Q: The target is a VOC domain-containing protein from the Terrabacteria group, and the binder is an antibody Fv, numbered sequentially along each chain.

Target: MENKFELAHLGINTPDPESALELAKLLSLVFNLNPRHGQKSEFAGEYFECMKSPFLGENGHIAMRTPDLDAAVEELRGKGFAFKMETAAYTEDGKLKNIYLDDEFGGFAIHIMRG

Starting design: VH: QVQLVQSGAEVKKPGSSVKVSCKASGGISIVDIVGWVRQAPGQGLEWVGSVLPTFDKANYARKFQGRVTITADKSSNIAYMELTSLRFEDTAVYYCARQELLVFDDDDSPREFVLDVWGQGTTVTVSS VL: QSALTQPPSASGSPGQSVTISCTGTYNDVGRYNLISWYQQHAGKVPKLMIFEDDKRPSGVPDRFSGSKSGNTASLTVSGLQAEDEADYYCSSSGGNGWGLVFGGGTKLTVL

Here is the predicted structure of the unmutated complex.
């Protein structure tokens, strides 16, 4: 059974927290999105994550959502893809919540997330 | 410290036009909007429209669509509101204000704008 | 266009509490969850007193408080003082991009 993936959001690198906030507010003004403070990012709705400091991906990052993240990780490993294990995030009960692929695609880092 | 200073009072005839200026001093950020609100004598506050100076793009209340033009000159930090085909009921004090989009920690919160810095107001009187 | 209804007047004696209501008439098209309140003394410019339903900007005394239940937001002025005599307007973000909607205003008289 192949796992299904959906586009979740686009991550945009910015140099500092002020730049991240400005970009998130600008995108929110243009596209009528709800801006939201995060710990590492400023968000414009669900679609845009503006990083408070540069992070993975020369051009930013793309988040792909999948219902069964553990199965999806194993499927991708079966295709020969590796993961950046230092990026793994877990829920309070120890379930994998998101993780980055090792390789970049078109200058974007890719992470997959539960959902 | 942001201050908004508006042009002086205007007396106009019906059918003419008025253009009110609003100069911002201090730090208007690239994402701040300049909103325009009017208040007729003895009446309440009414939003007319707003401009995002970064792109000189404006959004108008439906009531004023077709009669109002709101612009900004980012290089001079001046916003303008022009109202055409003036009527007696356009007699009001016209305020500019810094319109700030608030940012929340909760992703369920709706968008909220506030007017946190106000100009002194410009009285426009329409009389024959 | 206003979809927020306020009583035209309210009054109280010094030291008492007065509550001003703001009732939305929009359905799911409009926004009623986040309400701001503005104070305007006669001949003066408006001043932001409450945002996000119940938050106070720096410098606004805590005797001004906001609350919301259902489609009605309330501004309560406790420990009423003479300088609280002013017009009070509720506001919400409108359904027109960057728009704002104001209530009709409430004239608060301190007896």
């Amino acid at each position: 059974m192949e796992n299904k993936f959906e586009l979740a959001h686009l991550g945009i690198n910015t140099p500092d927290p002020e730049s991240a906030l400005e970009l998130a507010k600008l995108l929110s003004l243009v596209f009528n999105l709800n801006p939201r403070h995060g710990q590492k990012s400023e968000f414009a709705g669900e679609y845009f994550e503006c990083m408070k400091s540069p992070f993975l991906g020369e051009n930013g990052h793309i988040a792909m959502r999948t219902p069964d993240l553990d199965a999806a990780v194993e499927e991708l490993r079966g295709k020969g893809f590796a993961f950046k294990m230092e990026t793994a995030a877990y829920t309070e009960d120890g379930k994998l919540k998101n993780i980055y692929l090792d390789d970049e695609f078109g200058g974007f880092a890719i992470h997959i997330m539960r959902g | 410290q942001v201050q908004l200073v508006q042009s002086g009072a205007e007396v106009k005839k019906p059918g003419s036009s008025v253009k009110v200026s609003c100069k911002a001093s201090g730090g208007i950020s690239i994402v701040d909007i300049v909103g325009w609100v009017r208040q007729a004598p003895g009446q309440g506050l009414e939003w007319v429209g707003s401009v995002l100076p970064t792109f000189d793009k404006a959004n108008y209340a439906r009531k004023f669509q077709g009669r109002v033009t709101i612009t900004a000159d980012k290089s001079s930090n001046i916003a303008y509101m022009e109202l055409t085909s003036l009527r007696f009921e356009d007699t009001a004090v016209y305020y500019c204000a810094r319109q700030e989009l608030l940012v929340f920690d909760d992703d369920d919160s709706p968008r909220e704008f506030v007017l946190d810095v106000w100009g002194q107001g410009t009285t426009v009187t329409v009389s024959s | 266009q206003s979809a927020l209804t306020q009583p035209p007047s309210a009054s109280g004696s010094p030291g008492q509490s007065v509550t001003i209501s703001c009732t939305g008439t929009y359905n799911d098209v409009g926004r009623y969850n986040l309400i701001s309140w503005y104070q305007q003394h006669a001949g003066k410019v408006p001043k932001l007193m409450i945002f996000e339903d119940d938050k106070r900007p720096s410098g606004v005394p805590d005797r001004f408080s906001g609350s919301k239940s259902g489609n009605t937001a309330s501004l309560t002025v406790s420990g009423l003082q003479a300088e609280d005599e002013a017009d009070y307007y509720c506001s919400s973000s409108g359904g027109n991009g960057w728009g704002l909607v104001f209530g009709g205003g409430t004239k608060l008289t301190v007896l």

Where does the antibody sit?

A: It covers the target's helical stretch from L21 to L29, the N32 to N34 loop and the P35 to H37 strand, mostly through CDR-H3. All structures and binding effects here are computed, and only experiments could confirm them.

Q: What do heavy-chain L52->N, D105->G, S109->L and R111->G do?

A: Computed binding goes down sharply, and no reliable pose emerges. Glycine removes the R111 side chain that lies along target N32, L33 and N34, a plausible cost, though the mutations cannot be separated.

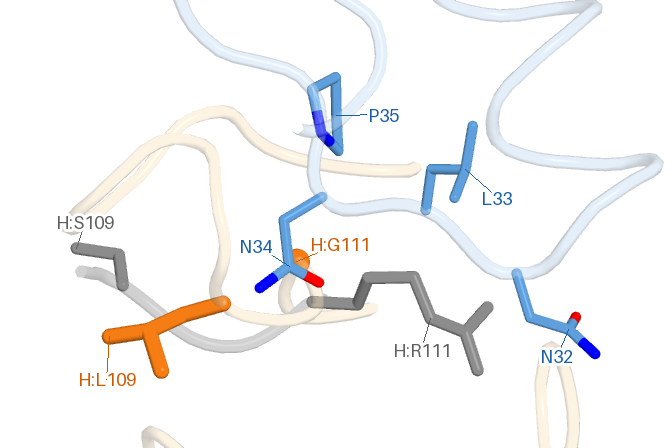
Heavy-chain R111->G and S109->L are overlaid on the earlier pose near target N32 to P35, with old side chains gray, new ones orange and the target blue. Throughout, dashed lines are the polar contacts of just the one model drawn; only those that persist from model to model count as bonds in the text.

Q: And heavy-chain I33->S, V103->F and D105->P?

A: This candidate is expected to be a much weaker binder, with no dependable placement. V103 nestles among target L21, K25 and P35 to H37, where phenylalanine may be too bulky. Serine also gives up I33's nonpolar contact with target L29.

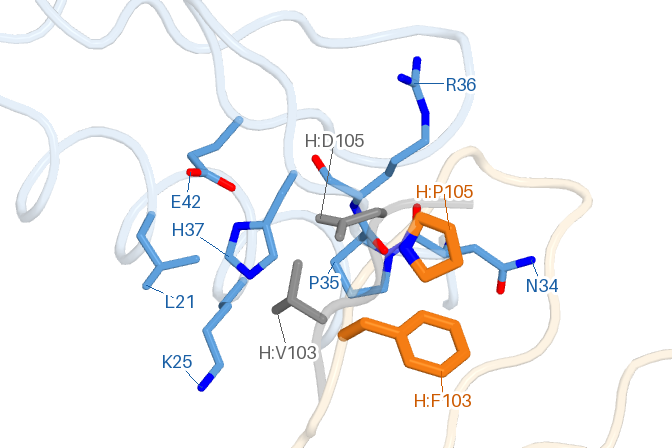
Heavy-chain V103->F and D105->P are overlaid on the earlier pose near target L21, K25 and P35 to H37.

Q: How about heavy-chain L101->I and D105->Y with light-chain G95->D?

A: Computed binding goes up, making this the working design. Y105 rests against target H37, which aspartate only grazed, so the ring may offer useful surface. I101 keeps target L29 and P35 and trades a backbone hydrogen bond to K25 for side-chain contact. Light-chain D95 has no steady contact. The gain comes despite losing heavy-chain E100's salt bridge to target K25 and R111's contact with target L33.

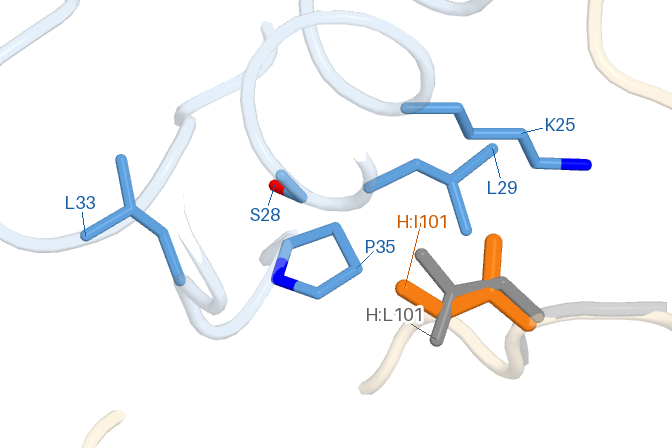
Heavy-chain L101->I is shown with target K25, L29 and P35.

Q: What follows from heavy-chain Y105->D, D107->P and R111->Q?

A: The set is computed to be strongly unfavorable, leaving the pose uncertain. It replaces residues touching target H37, R36 and the loop, respectively. Glutamine may be too short to reproduce arginine's hydrogen bond to the target N32 backbone.

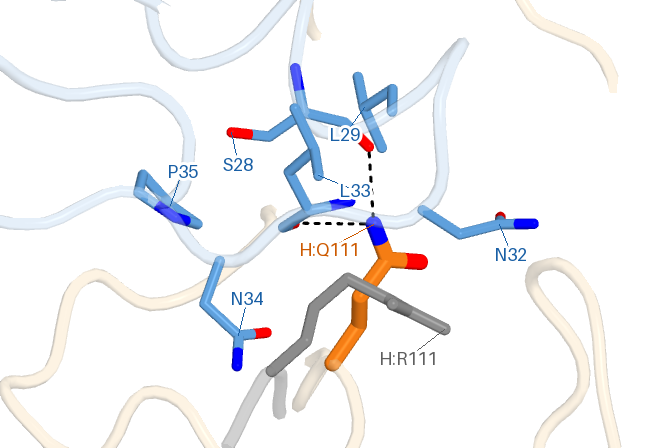
Heavy-chain R111->Q is shown with target N32, L33 and N34.

Q: What about heavy-chain I101->L, F104->Y, Y105->D and V114->L?

A: Computed binding goes down. L101 regains its backbone hydrogen bond to target K25, but D105 only brushes H37. Y104 keeps the backbone bond to target H37, and L114 makes no lasting contact. This supports keeping I101 and Y105 together without showing which matters more.

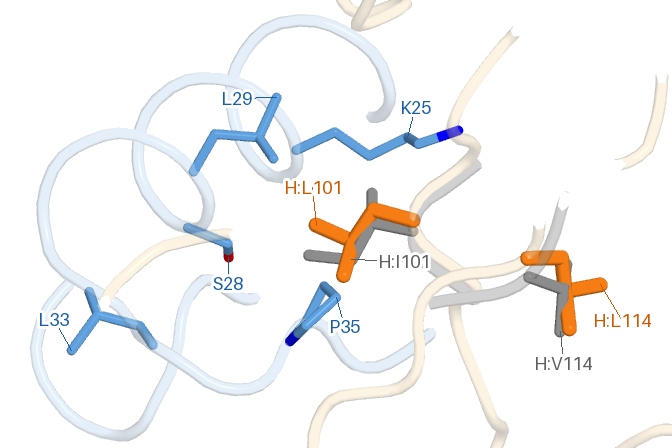
Heavy-chain I101->L and V114->L are shown with target K25, L29 and P35.

Q: And heavy-chain E100->M, I101->V, L102->F and Y105->L?

A: A far weaker binder is expected, with no trustworthy pose. Valine offers less surface to target K25, L29 and P35, and leucine removes the ring beside H37. Either could matter, while E100 and L102 hardly reach the target.

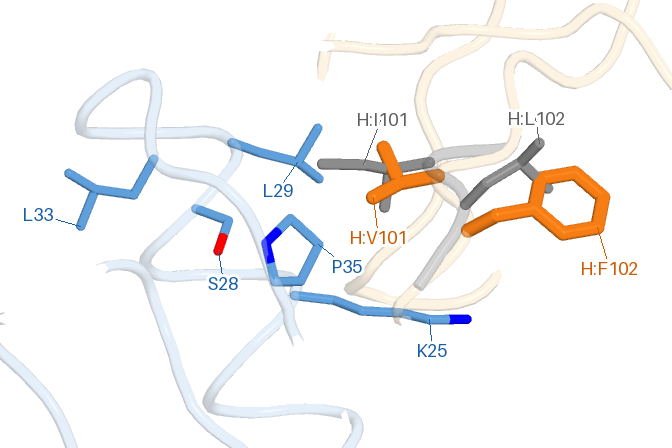
Heavy-chain I101->V and L102->F are overlaid on the earlier pose near target K25, L29 and P35.

Q: How do heavy-chain S29->V, Y105->I and R111->T fare with light-chain G97->S?

A: Computed binding goes down steeply, and the placement is unresolved. S29 and G97 have little target contact to lose, so suspicion falls on removing the tyrosine at target H37 and the arginine along the loop.

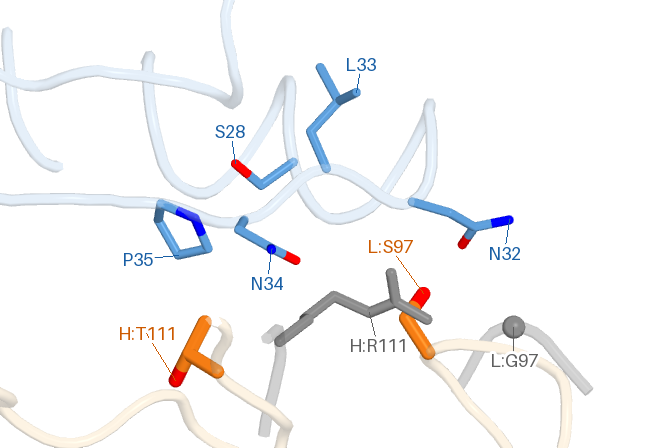
Heavy-chain R111->T and light-chain G97->S are overlaid on the earlier pose near target N32 to P35.

Q: What of heavy-chain F55->Y, Y105->N and R111->E with light-chain G97->S?

A: They are computed to be very unfavorable, with no settled pose. Besides replacing Y105, they reverse the charge beside the target loop and add a hydroxyl to the ring touching nonpolar target L26.

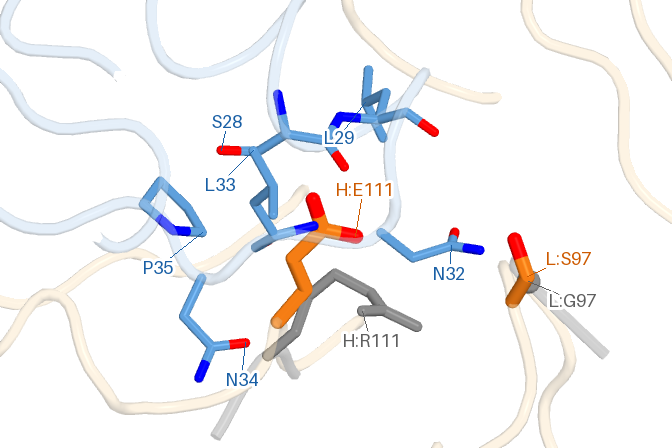
Heavy-chain R111->E and light-chain G97->S are overlaid on the earlier pose near target N32 to P35.

Q: What happens with heavy-chain V31->S, I33->L and E100->Q?

A: This candidate is expected to be a stronger binder and becomes the working design. Valine leaned on target E22, K25 and L26; serine keeps K25 and hydrogen-bonds to E22 through both backbone and side chain. Hydroxyls suit a carboxylate, which may explain the gain. L33 still meets target L29, and Q100 remains marginal. Heavy-chain S29 gains a hydrogen bond to target E22 and L52 settles against target L26, while R111 loses some contact with target N34.

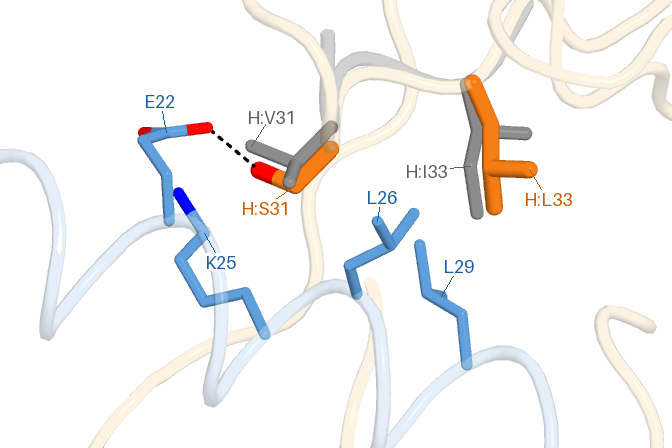
Heavy-chain V31->S and I33->L are shown with target E22, K25, L26 and L29.

Q: And heavy-chain L52->D, L102->R and D106->N?

A: Computed binding goes down heavily, without a credible pose. Aspartate puts a charge where leucine meets target L26, probably a poor match. The other replaced residues only skim target P35 and R36.

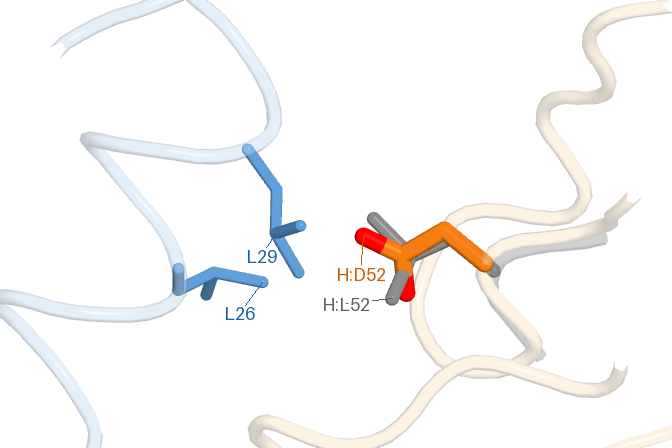
Heavy-chain L52->D is overlaid on the earlier pose near target L26 and L29.

Q: How about heavy-chain L52->R, Y105->A and F113->Y?

A: The combination is computed to be highly unfavorable, and its pose is unreliable. Charge and a hydroxyl arrive beside target L26 and L29, which likely prefer nonpolar partners, while alanine removes the ring at H37.

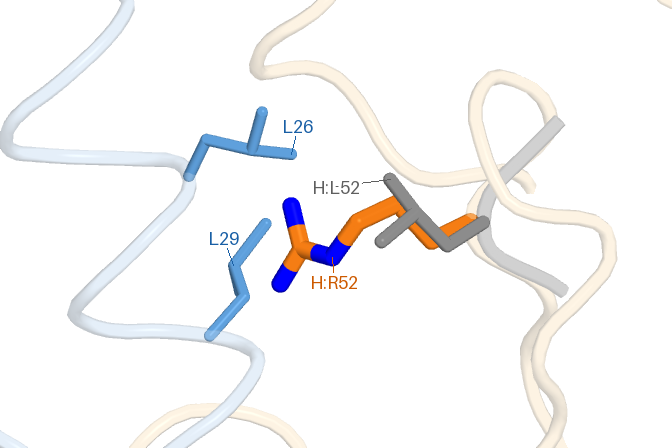
Heavy-chain L52->R is overlaid on the earlier pose near target L26 and L29.

Q: What do heavy-chain L102->F and F113->L do with light-chain N96->D?

A: A weaker binder is expected. L113 scarcely reaches target L29, which phenylalanine covered, and heavy-chain R111 loses its hydrogen bond to the target N32 backbone. F102 and D96 add no real contact, so the lost interactions are the likelier cause.

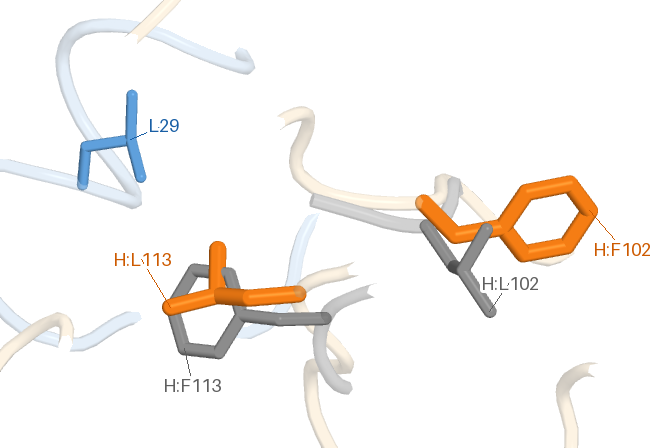
Heavy-chain F113->L and L102->F are shown with target L29.

Q: What about heavy-chain F104->P and E112->N with light-chain L34->G and G97->P?

A: Computed binding goes up, and this becomes the working design. P104 keeps the backbone hydrogen bond with target H37, and P97 now presses against target N32. The prolines may stiffen their loops helpfully; N112 and G34 have no steady contact. On the heavy chain, F55 gains target V30, V103 adds a backbone bond to target H37 and R111 regains target L33, although S109 loses its bond to target N34.

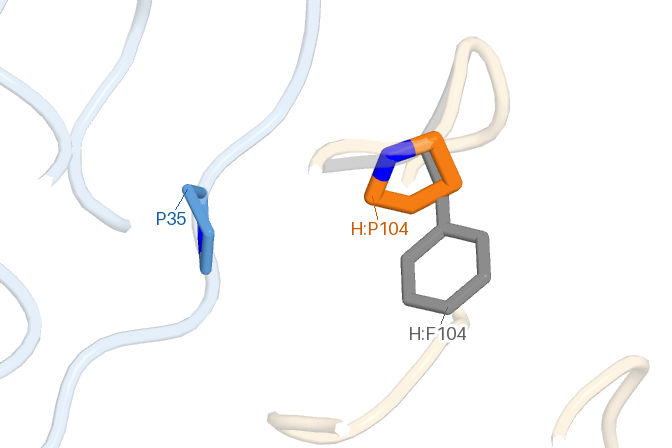
Heavy-chain F104->P is shown with target P35.

Q: And heavy-chain I101->Q and L102->T with light-chain W98->H?

A: Computed binding goes down markedly. Q101 hydrogen-bonds to the target K25 backbone but loses P35, which T102 only grazes. H98 keeps the bond to the target L29 backbone but loses tryptophan's nonpolar contact there. Light-chain P97 leaves target N32, and heavy-chain S29 no longer hydrogen-bonds to target E22. Polar bonds apparently do not replace the nonpolar cover.

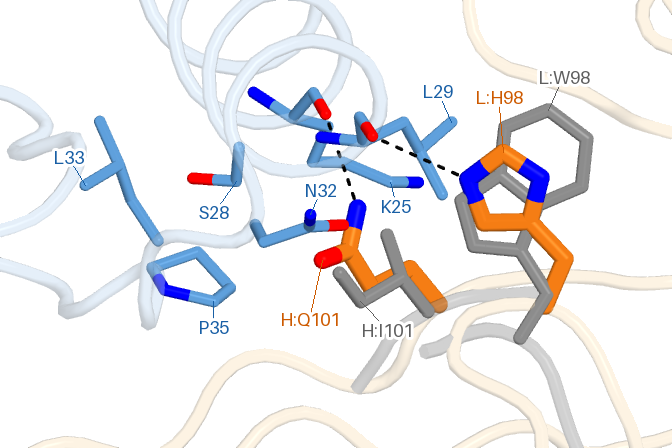
Heavy-chain I101->Q and light-chain W98->H are shown with target K25, L29 and P35.

Q: Which design comes out best?

A: The one carrying heavy-chain V31->S, I33->L, E100->Q, L101->I, F104->P, D105->Y and E112->N, plus light-chain L34->G, G95->D and G97->P. It is expected to be a much stronger binder than the start, with a confidently predicted interface.

Final design: VH: QVQLVQSGAEVKKPGSSVKVSCKASGGISISDLVGWVRQAPGQGLEWVGSVLPTFDKANYARKFQGRVTITADKSSNIAYMELTSLRFEDTAVYYCARQQILVPYDDDSPRNFVLDVWGQGTTVTVSS VL: QSALTQPPSASGSPGQSVTISCTGTYNDVGRYNGISWYQQHAGKVPKLMIFEDDKRPSGVPDRFSGSKSGNTASLTVSGLQAEDEADYYCSSSGDNPWGLVFGGGTKLTVL

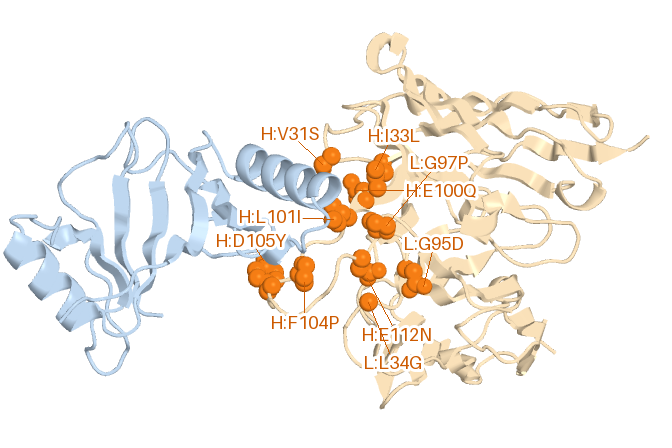
The final complex shows the target in pale blue, the binder in pale orange and the changed side chains as orange spheres.

Q: What does this target want from a binder?

A: The predictions favor nonpolar cover over target L26, L29 and V30, from heavy-chain L33, L52, F55, I101 and F113 and light-chain W98. Target E22 suits small hydrogen-bond donors at heavy-chain 29 and 31. The strand favors compact heavy-chain V103, backbone bonding at 104 and tyrosine at 105, while the loop favors heavy-chain R111 and light-chain P97. They argue against polar residues at heavy-chain 52 or 101, bulk at 103, smaller side chains at heavy-chain 113 or light-chain 98, and replacing Y105 or R111. Since mutations always come in groups, each preference remains an inference.